# Nanobody substitutions against a biotin carboxyl carrier protein

The surface covered by the binder was a patch of strands and loops on the biotin carboxyl carrier protein subunit of acetyl-CoA carboxylase from a Bacteroidales bacterium. It combined hydrophobic side chains, accessible backbone groups and several charged residues. The binder was a nanobody (VHH) of 113 residues. All structures and binding effects described here, however plausible, were computed rather than measured.

Target sequence: MEDQFNVNDQEQFVDFVIDNDVYRTTLNKTYKKRKPYEPHNPKKITSFMPGTIQEVFVAPGQEVTATTVLCILEAMKMKNLIFPPYNGVIKAINVTSGQMVPKNFVLIELE

Starting nanobody: QVQLVESGGGLVQPGRSLRLSCAASGYTFPPKLMAWYRQAPGKQRELVASITSKDYIYYADSVKGRFTISRDNGKNTVYLQMNSLKPEDTAVYYCNVNSNNYWGQGTQVTVSS

Numbering runs sequentially along each chain and follows no antibody scheme. In the starting model, the binder's CDR1 rested on target F57 and V69, and its CDR2 on target K79 and L81. CDR3 made hydrogen bonds to target Q62, E63 and V69. The framework also took part: binder Y37 lay against target T67 and hydrogen-bonded to its backbone, while binder L47 met target F83.

Each trial made a substitution in the incumbent, the best design up to that point.

## Trial 1: N101Y

Binder N101, in CDR3, hydrogen-bonded to the backbone of target E63. With N101Y, the predicted affinity of the binder for the target fell. The tyrosine only grazed target Q62 and E63, probably because its bulky ring could not place a polar group where the short amide had been.

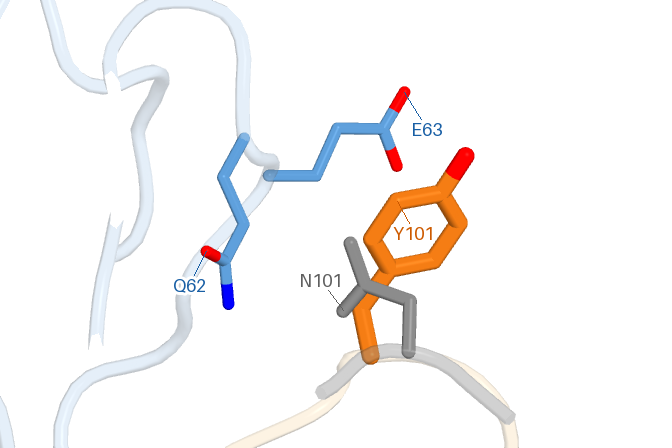
N101Y beside target Q62 and E63, with the old side chain gray, the new one orange and target residues blue, as in all close-ups. In every panel, a dashed line is a polar contact in that particular model; the discussion ignores those that don't recur across predictions.

## Trial 2: L33I

In CDR1, binder L33 rested against target F57 and V69. The computed affinity of the L33I variant, set against the incumbent, came out about even. Isoleucine kept both partners, suggesting that either branching pattern suited this hydrophobic spot. Leucine was retained.

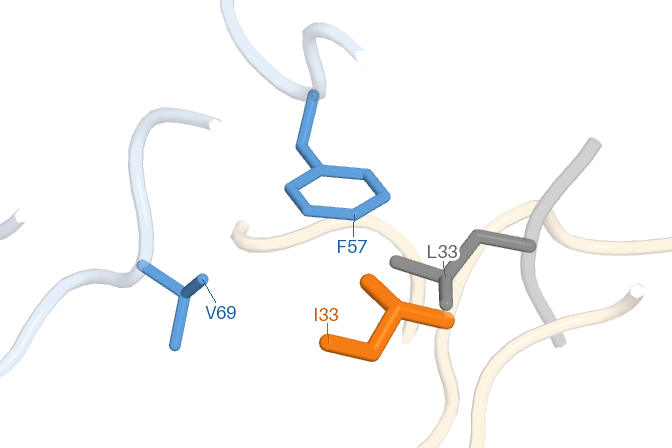
L33I with target F57 and V69.

## Trial 3: S99G

Binder S99, in CDR3, hydrogen-bonded through its backbone to target Q62 and also bonded to the backbone of target V69. As for S99G, the binder ended up binding worse in the model.

Glycine only brushed target Q62, E63 and T68, and the nanobody shifted. Binder N98 now lay against target V69 and bonded to its backbone, but binder Y37 and N101 lost their hydrogen bonds. Removing the hydroxyl and adding flexibility may have unsettled the loop.

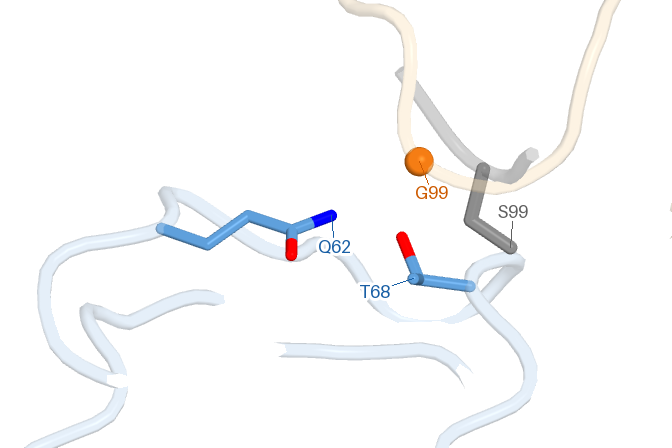
S99G near target Q62 and T68, with the old binder superimposed on the new pose.

## Trial 4: S99M

Methionine next replaced the same serine, the partner of target Q62 and V69. The S99M variant was expected to bind the target more weakly than the incumbent. It kept the bond to Q62 and touched target F57, T68 and V69, but the bond to V69 disappeared, as did that between binder N101 and target E63. Extra hydrophobic contact apparently could not repay those losses.

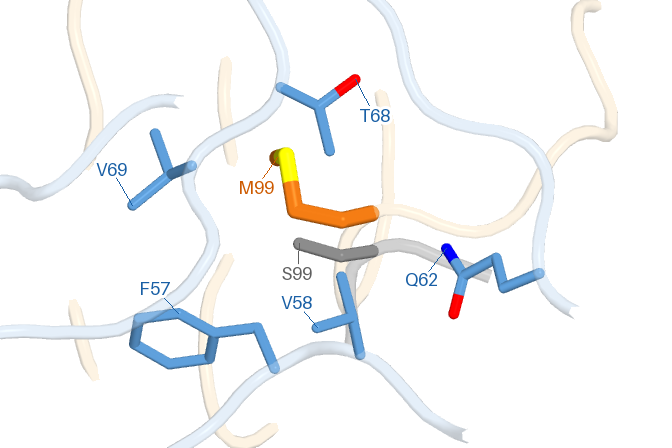
S99M among target F57, V58, Q62, T68 and V69.

## Trial 5: K32S

Binder K32, in CDR1, lay against target F57. Grafting K32S onto the incumbent loosened its predicted grip on the target. Serine still touched F57, so the contacts alone did not explain the result. The loss of lysine's length, or of its positive charge near target E55, may have mattered.

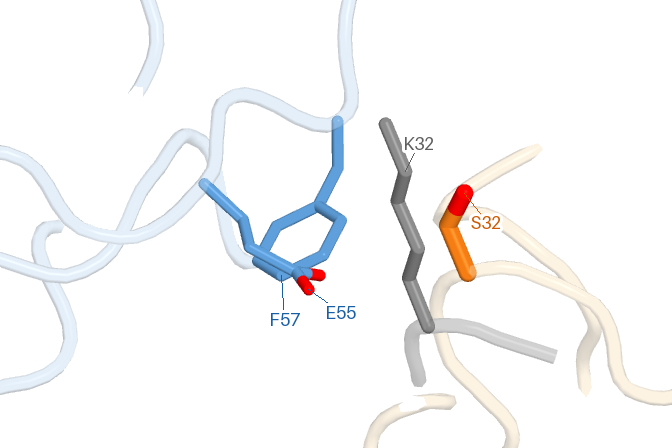
K32S with target E55 and F57.

## Trial 6: L33Y

Tyrosine replaced the binder leucine that sat on target F57 and V69. With L33Y, predicted affinity fell sharply. The nanobody could not be placed reliably, leaving its contacts unknown. Since isoleucine had been tolerated, the likely difficulty was fitting a larger, more polar side chain into the same space.

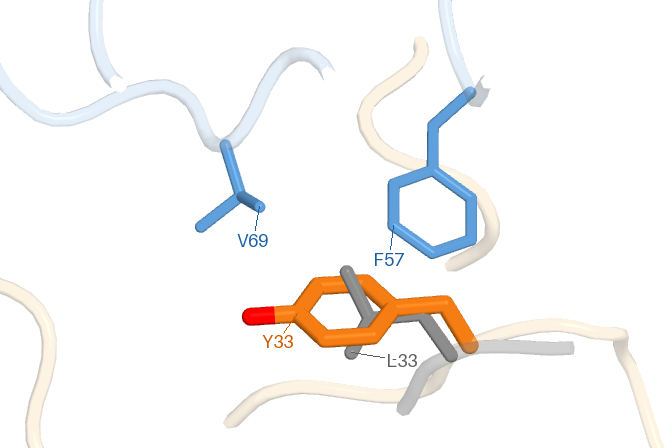
L33Y with target F57 and V69.

## Trial 7: K32Y

This trial put an aromatic ring in place of binder K32, next to target F57. The modelled affinity of the K32Y variant came out far behind that of the incumbent. Tyrosine touched both target E55 and F57, which did not account for so large a drop. Like serine, it removed a charge that may have complemented E55.

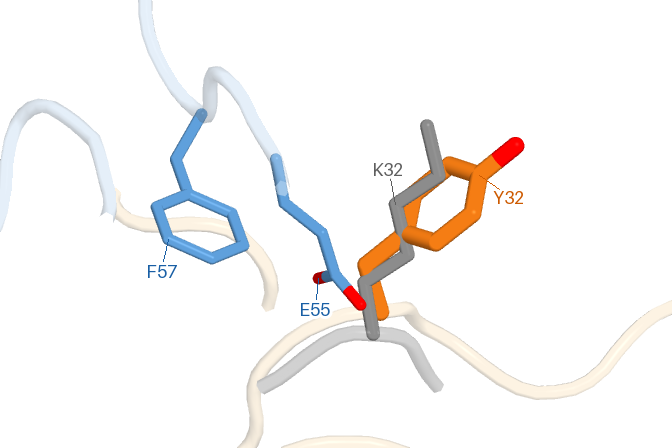
K32Y beside target E55 and F57.

## Trial 8: K32I

The binder lysine lying on target F57 was then exchanged for a branched hydrophobic residue. With K32I, the binder ended up a worse predicted partner. Isoleucine contacted target E55 and F57. Small, aromatic and aliphatic replacements had all done worse while keeping the F57 contact, pointing to lysine's charge or flexibility as the useful feature.

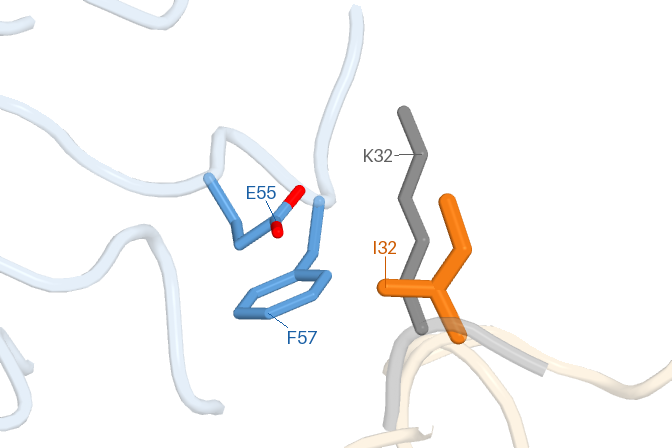
K32I alongside target E55 and F57.

## Trial 9: T52P

Binder T52, in CDR2, made only glancing contact with target I72. Compared with the incumbent, the T52P variant was expected to bind more weakly. Proline was similarly marginal against I72, but the nanobody sat differently. Its ring restricts the backbone and removes the amide hydrogen, which may have distorted CDR2.

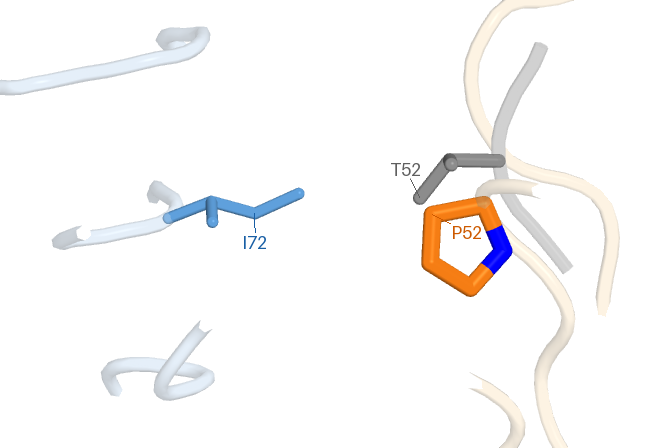
T52P near target I72.

## Trial 10: N101K

Lysine replaced the binder asparagine bonded to the backbone of target E63. Grafting N101K onto the incumbent weakened its modelled hold on the target. Lysine found no lasting partner, and the pose changed. As with tyrosine, the longer side chain seemed unable to reproduce asparagine's hydrogen-bond geometry.

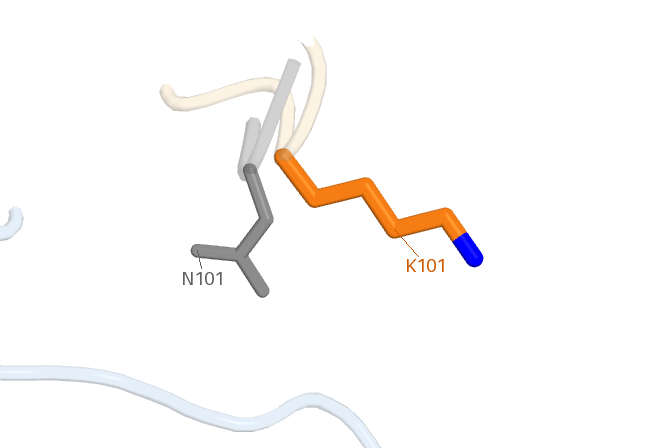
N101K with the old binder superimposed on the new pose and no target residue close enough to draw.

## Trial 11: S99E

This substitution placed a negative charge where binder S99 bonded to target Q62 and V69. With S99E, computed affinity dropped steeply. Glutamate kept the backbone bond to Q62, but the nanobody moved. Binder N98 took over at V69, resting on it and bonding to its backbone, while binder N101 lost its bond to target E63. Glutamate was probably too long, and wrongly charged, to mimic a hydroxyl.

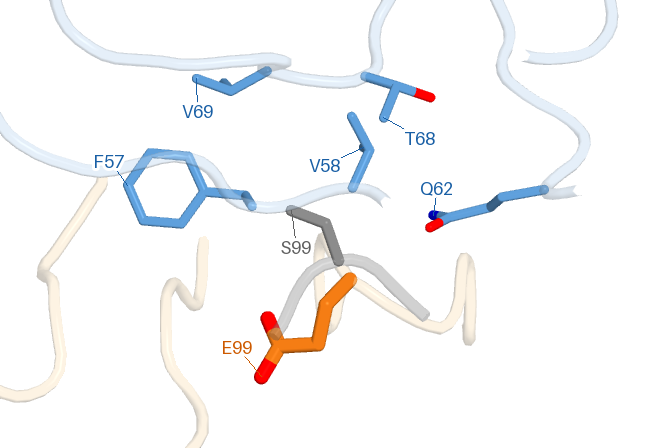
S99E among target F57, V58, Q62, T68 and V69.

## Trial 12: K54D

Binder K54, in CDR2, had no persistent contact with the target. Set against the incumbent, still the starting design, the predicted affinity of the K54D variant came out ahead. Aspartate formed a salt bridge with target K79, so the charge reversal plausibly turned a repulsion between lysines into an attraction. This variant became the incumbent, and D54 was carried forward.

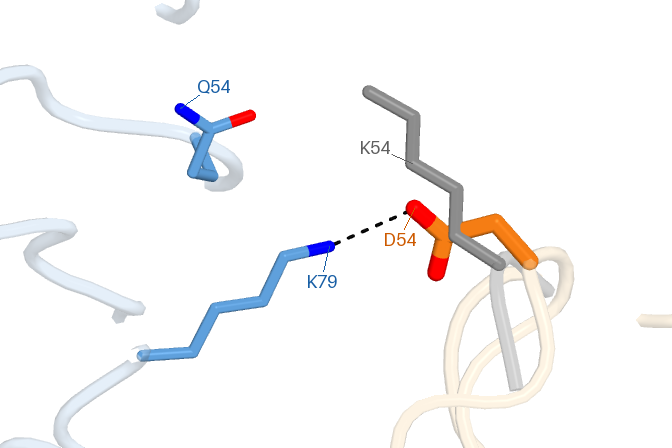
Binder substitution K54D with target Q54 and K79.

## Trial 13: Y56L

In the new incumbent, binder Y56 of CDR2 lay against target K79 and hydrogen-bonded to its backbone. As for Y56L, the binder ended up with poorer predicted binding. Leucine touched target I72 and K79 without that bond, and the backbone of binder R45 lost a hydrogen bond that it had made to target T67 in the incumbent. Leucine may have covered this surface less well than a broad, flat ring.

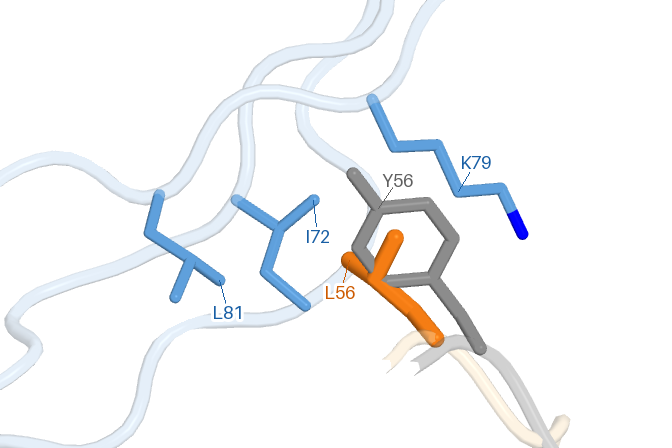
Y56L with target I72, K79 and L81.

## Trial 14: N101H

Histidine took the place of binder N101, still bonded to the backbone of target E63. The N101H variant was expected to bind less tightly than the incumbent. Although histidine can form hydrogen bonds, it merely skimmed target Q62. The position appeared to need asparagine's shape as well as its polarity.

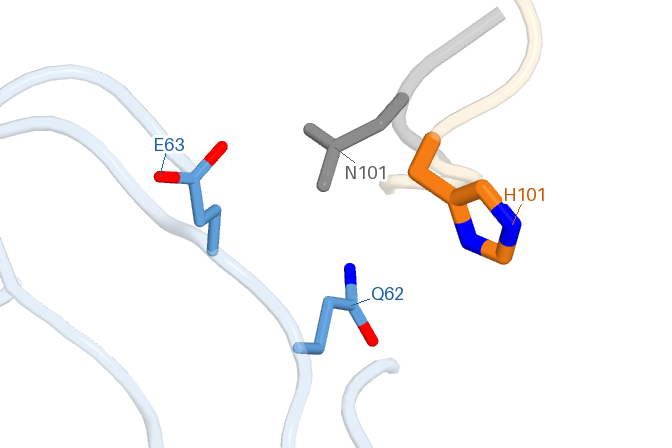
N101H near target Q62 and E63.

## Trial 15: Y56R

Arginine replaced binder Y56, which rested on and bonded to target K79. Grafting Y56R onto the incumbent greatly loosened its predicted grip. No dependable pose emerged, so any explanation was tentative. The substitution removed an aromatic ring and brought a positive charge near K79, which could have repelled it.

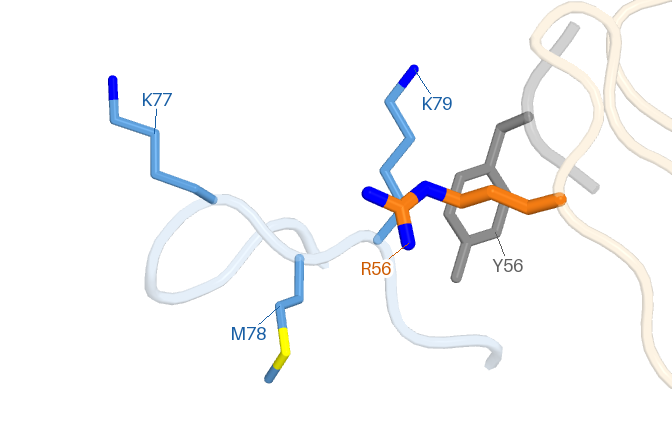
Y56R with target K77, M78 and K79.

## Trial 16: S99R

Arginine was also tried at binder S99, the hydrogen-bonding partner of target Q62 and V69. With S99R, modelled affinity fell a long way. The binding arrangement was too uncertain to assign contacts. Together with the glycine, methionine and glutamate results, this suggested a site that needed both small size and a hydroxyl.

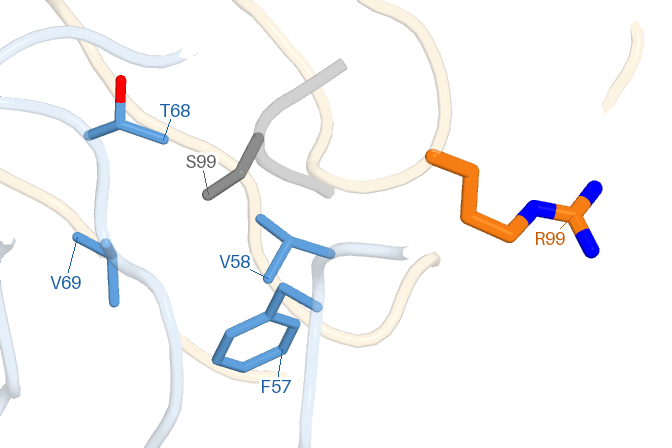
S99R near target F57, V58, T68 and V69, with the variant superimposed on the earlier design's pose.

## Trial 17: Y58F

Binder Y58, in CDR2, leaned on target L81. The computed affinity of the Y58F variant came out roughly level with that of the incumbent. Phenylalanine kept the L81 contact despite a shift in pose, implying that the ring mattered more than its hydroxyl. Tyrosine stayed in the design.

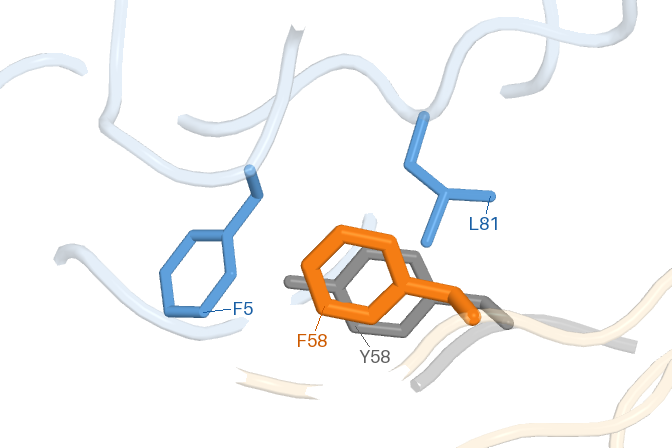
Y58F with target F5 and L81.

## Trial 18: Y56W

Tryptophan replaced binder Y56, which contacted target K79 and bonded to its backbone. As for Y56W, the binder ended up binding better in the prediction.

The indole spread across target I72, K79 and L81, and Q44 in the binder framework gained a hydrogen bond to target N87. Tyrosine's bond to K79 was gone, so it was evidently dispensable. Broad aromatic coverage offered the best explanation for tryptophan outdoing tyrosine where leucine and arginine had not. W56 joined D54 in the incumbent.

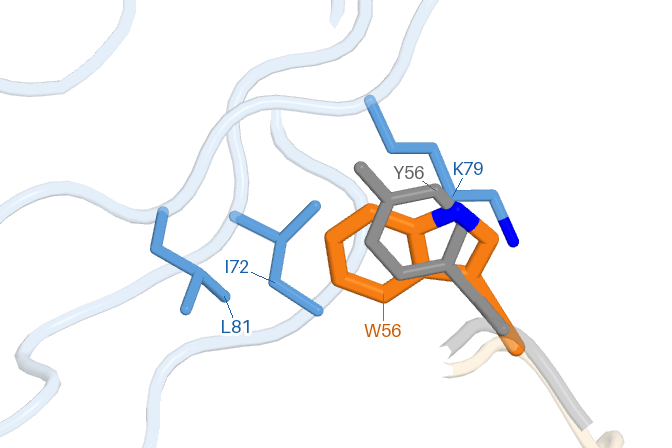
Y56W with target I72, K79 and L81.

## Trial 19: N100Q

Binder N100, in CDR3, scarcely reached target Q62. The N100Q variant was expected to bind about as tightly as the incumbent. Glutamine made the same faint contact, suggesting that neither amide contributed much to the interface. The substitution was not kept.

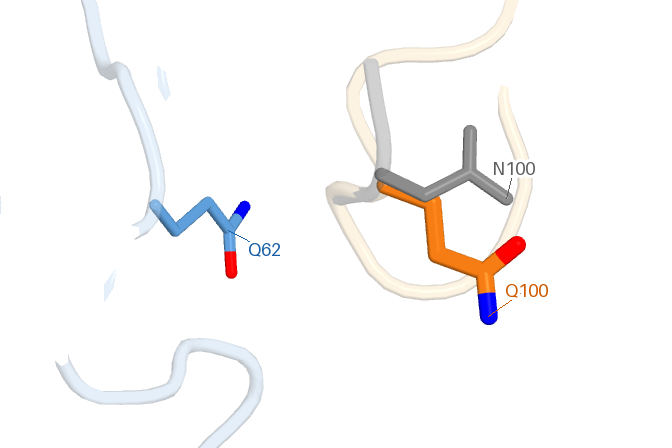
N100Q near target Q62.

## The design with K54D and Y56W

The best design overall carried K54D and Y56W, both in CDR2. It was predicted to bind far better than the starting nanobody, and its interface was modelled with confidence.

Final nanobody: QVQLVESGGGLVQPGRSLRLSCAASGYTFPPKLMAWYRQAPGKQRELVASITSDDWIYYADSVKGRFTISRDNGKNTVYLQMNSLKPEDTAVYYCNVNSNNYWGQGTQVTVSS

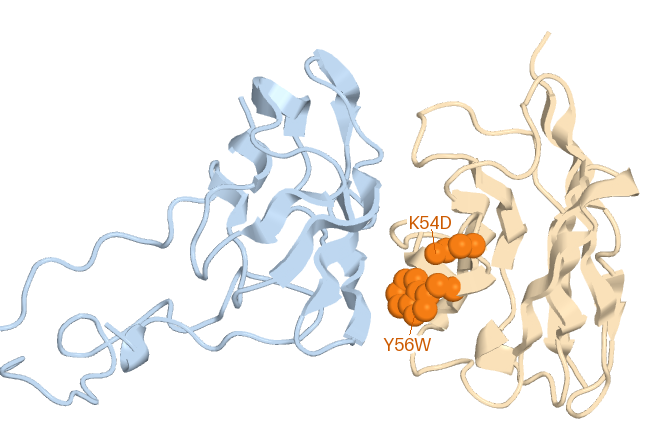
The whole final complex, with the target pale blue, the binder pale orange and the substituted side chains D54 and W56 as orange spheres.

## What the predictions favored

The gains came around target K79. The predictions favored an acidic residue at binder position 54 to pair with that lysine, and a large aromatic at position 56 to span target I72, K79 and L81. Tyrosine and phenylalanine served about equally at binder position 58, against target L81.

In CDR1, they favored lysine at position 32, on target F57 and near E55, and leucine or isoleucine at position 33, on target F57 and V69. In CDR3, they favored the short polar side chains of S99 and N101, which bonded to the target backbone and outperformed every replacement tried. Binder position 100 accepted either asparagine or glutamine. Binder framework residues Y37, Q44, R45 and L47 completed the interface at target T67, F83 and N87, but were never varied.

The changes to avoid in the binder, by these predictions, were removing or enlarging the side chain at 99, enlarging it at 101, neutralizing the charge at 32, and placing tyrosine at 33, proline at 52, or leucine or arginine at 56. Touching more of the target was not enough in itself: the models preferred side chains whose size, charge and hydrogen-bond geometry matched the surface opposite them.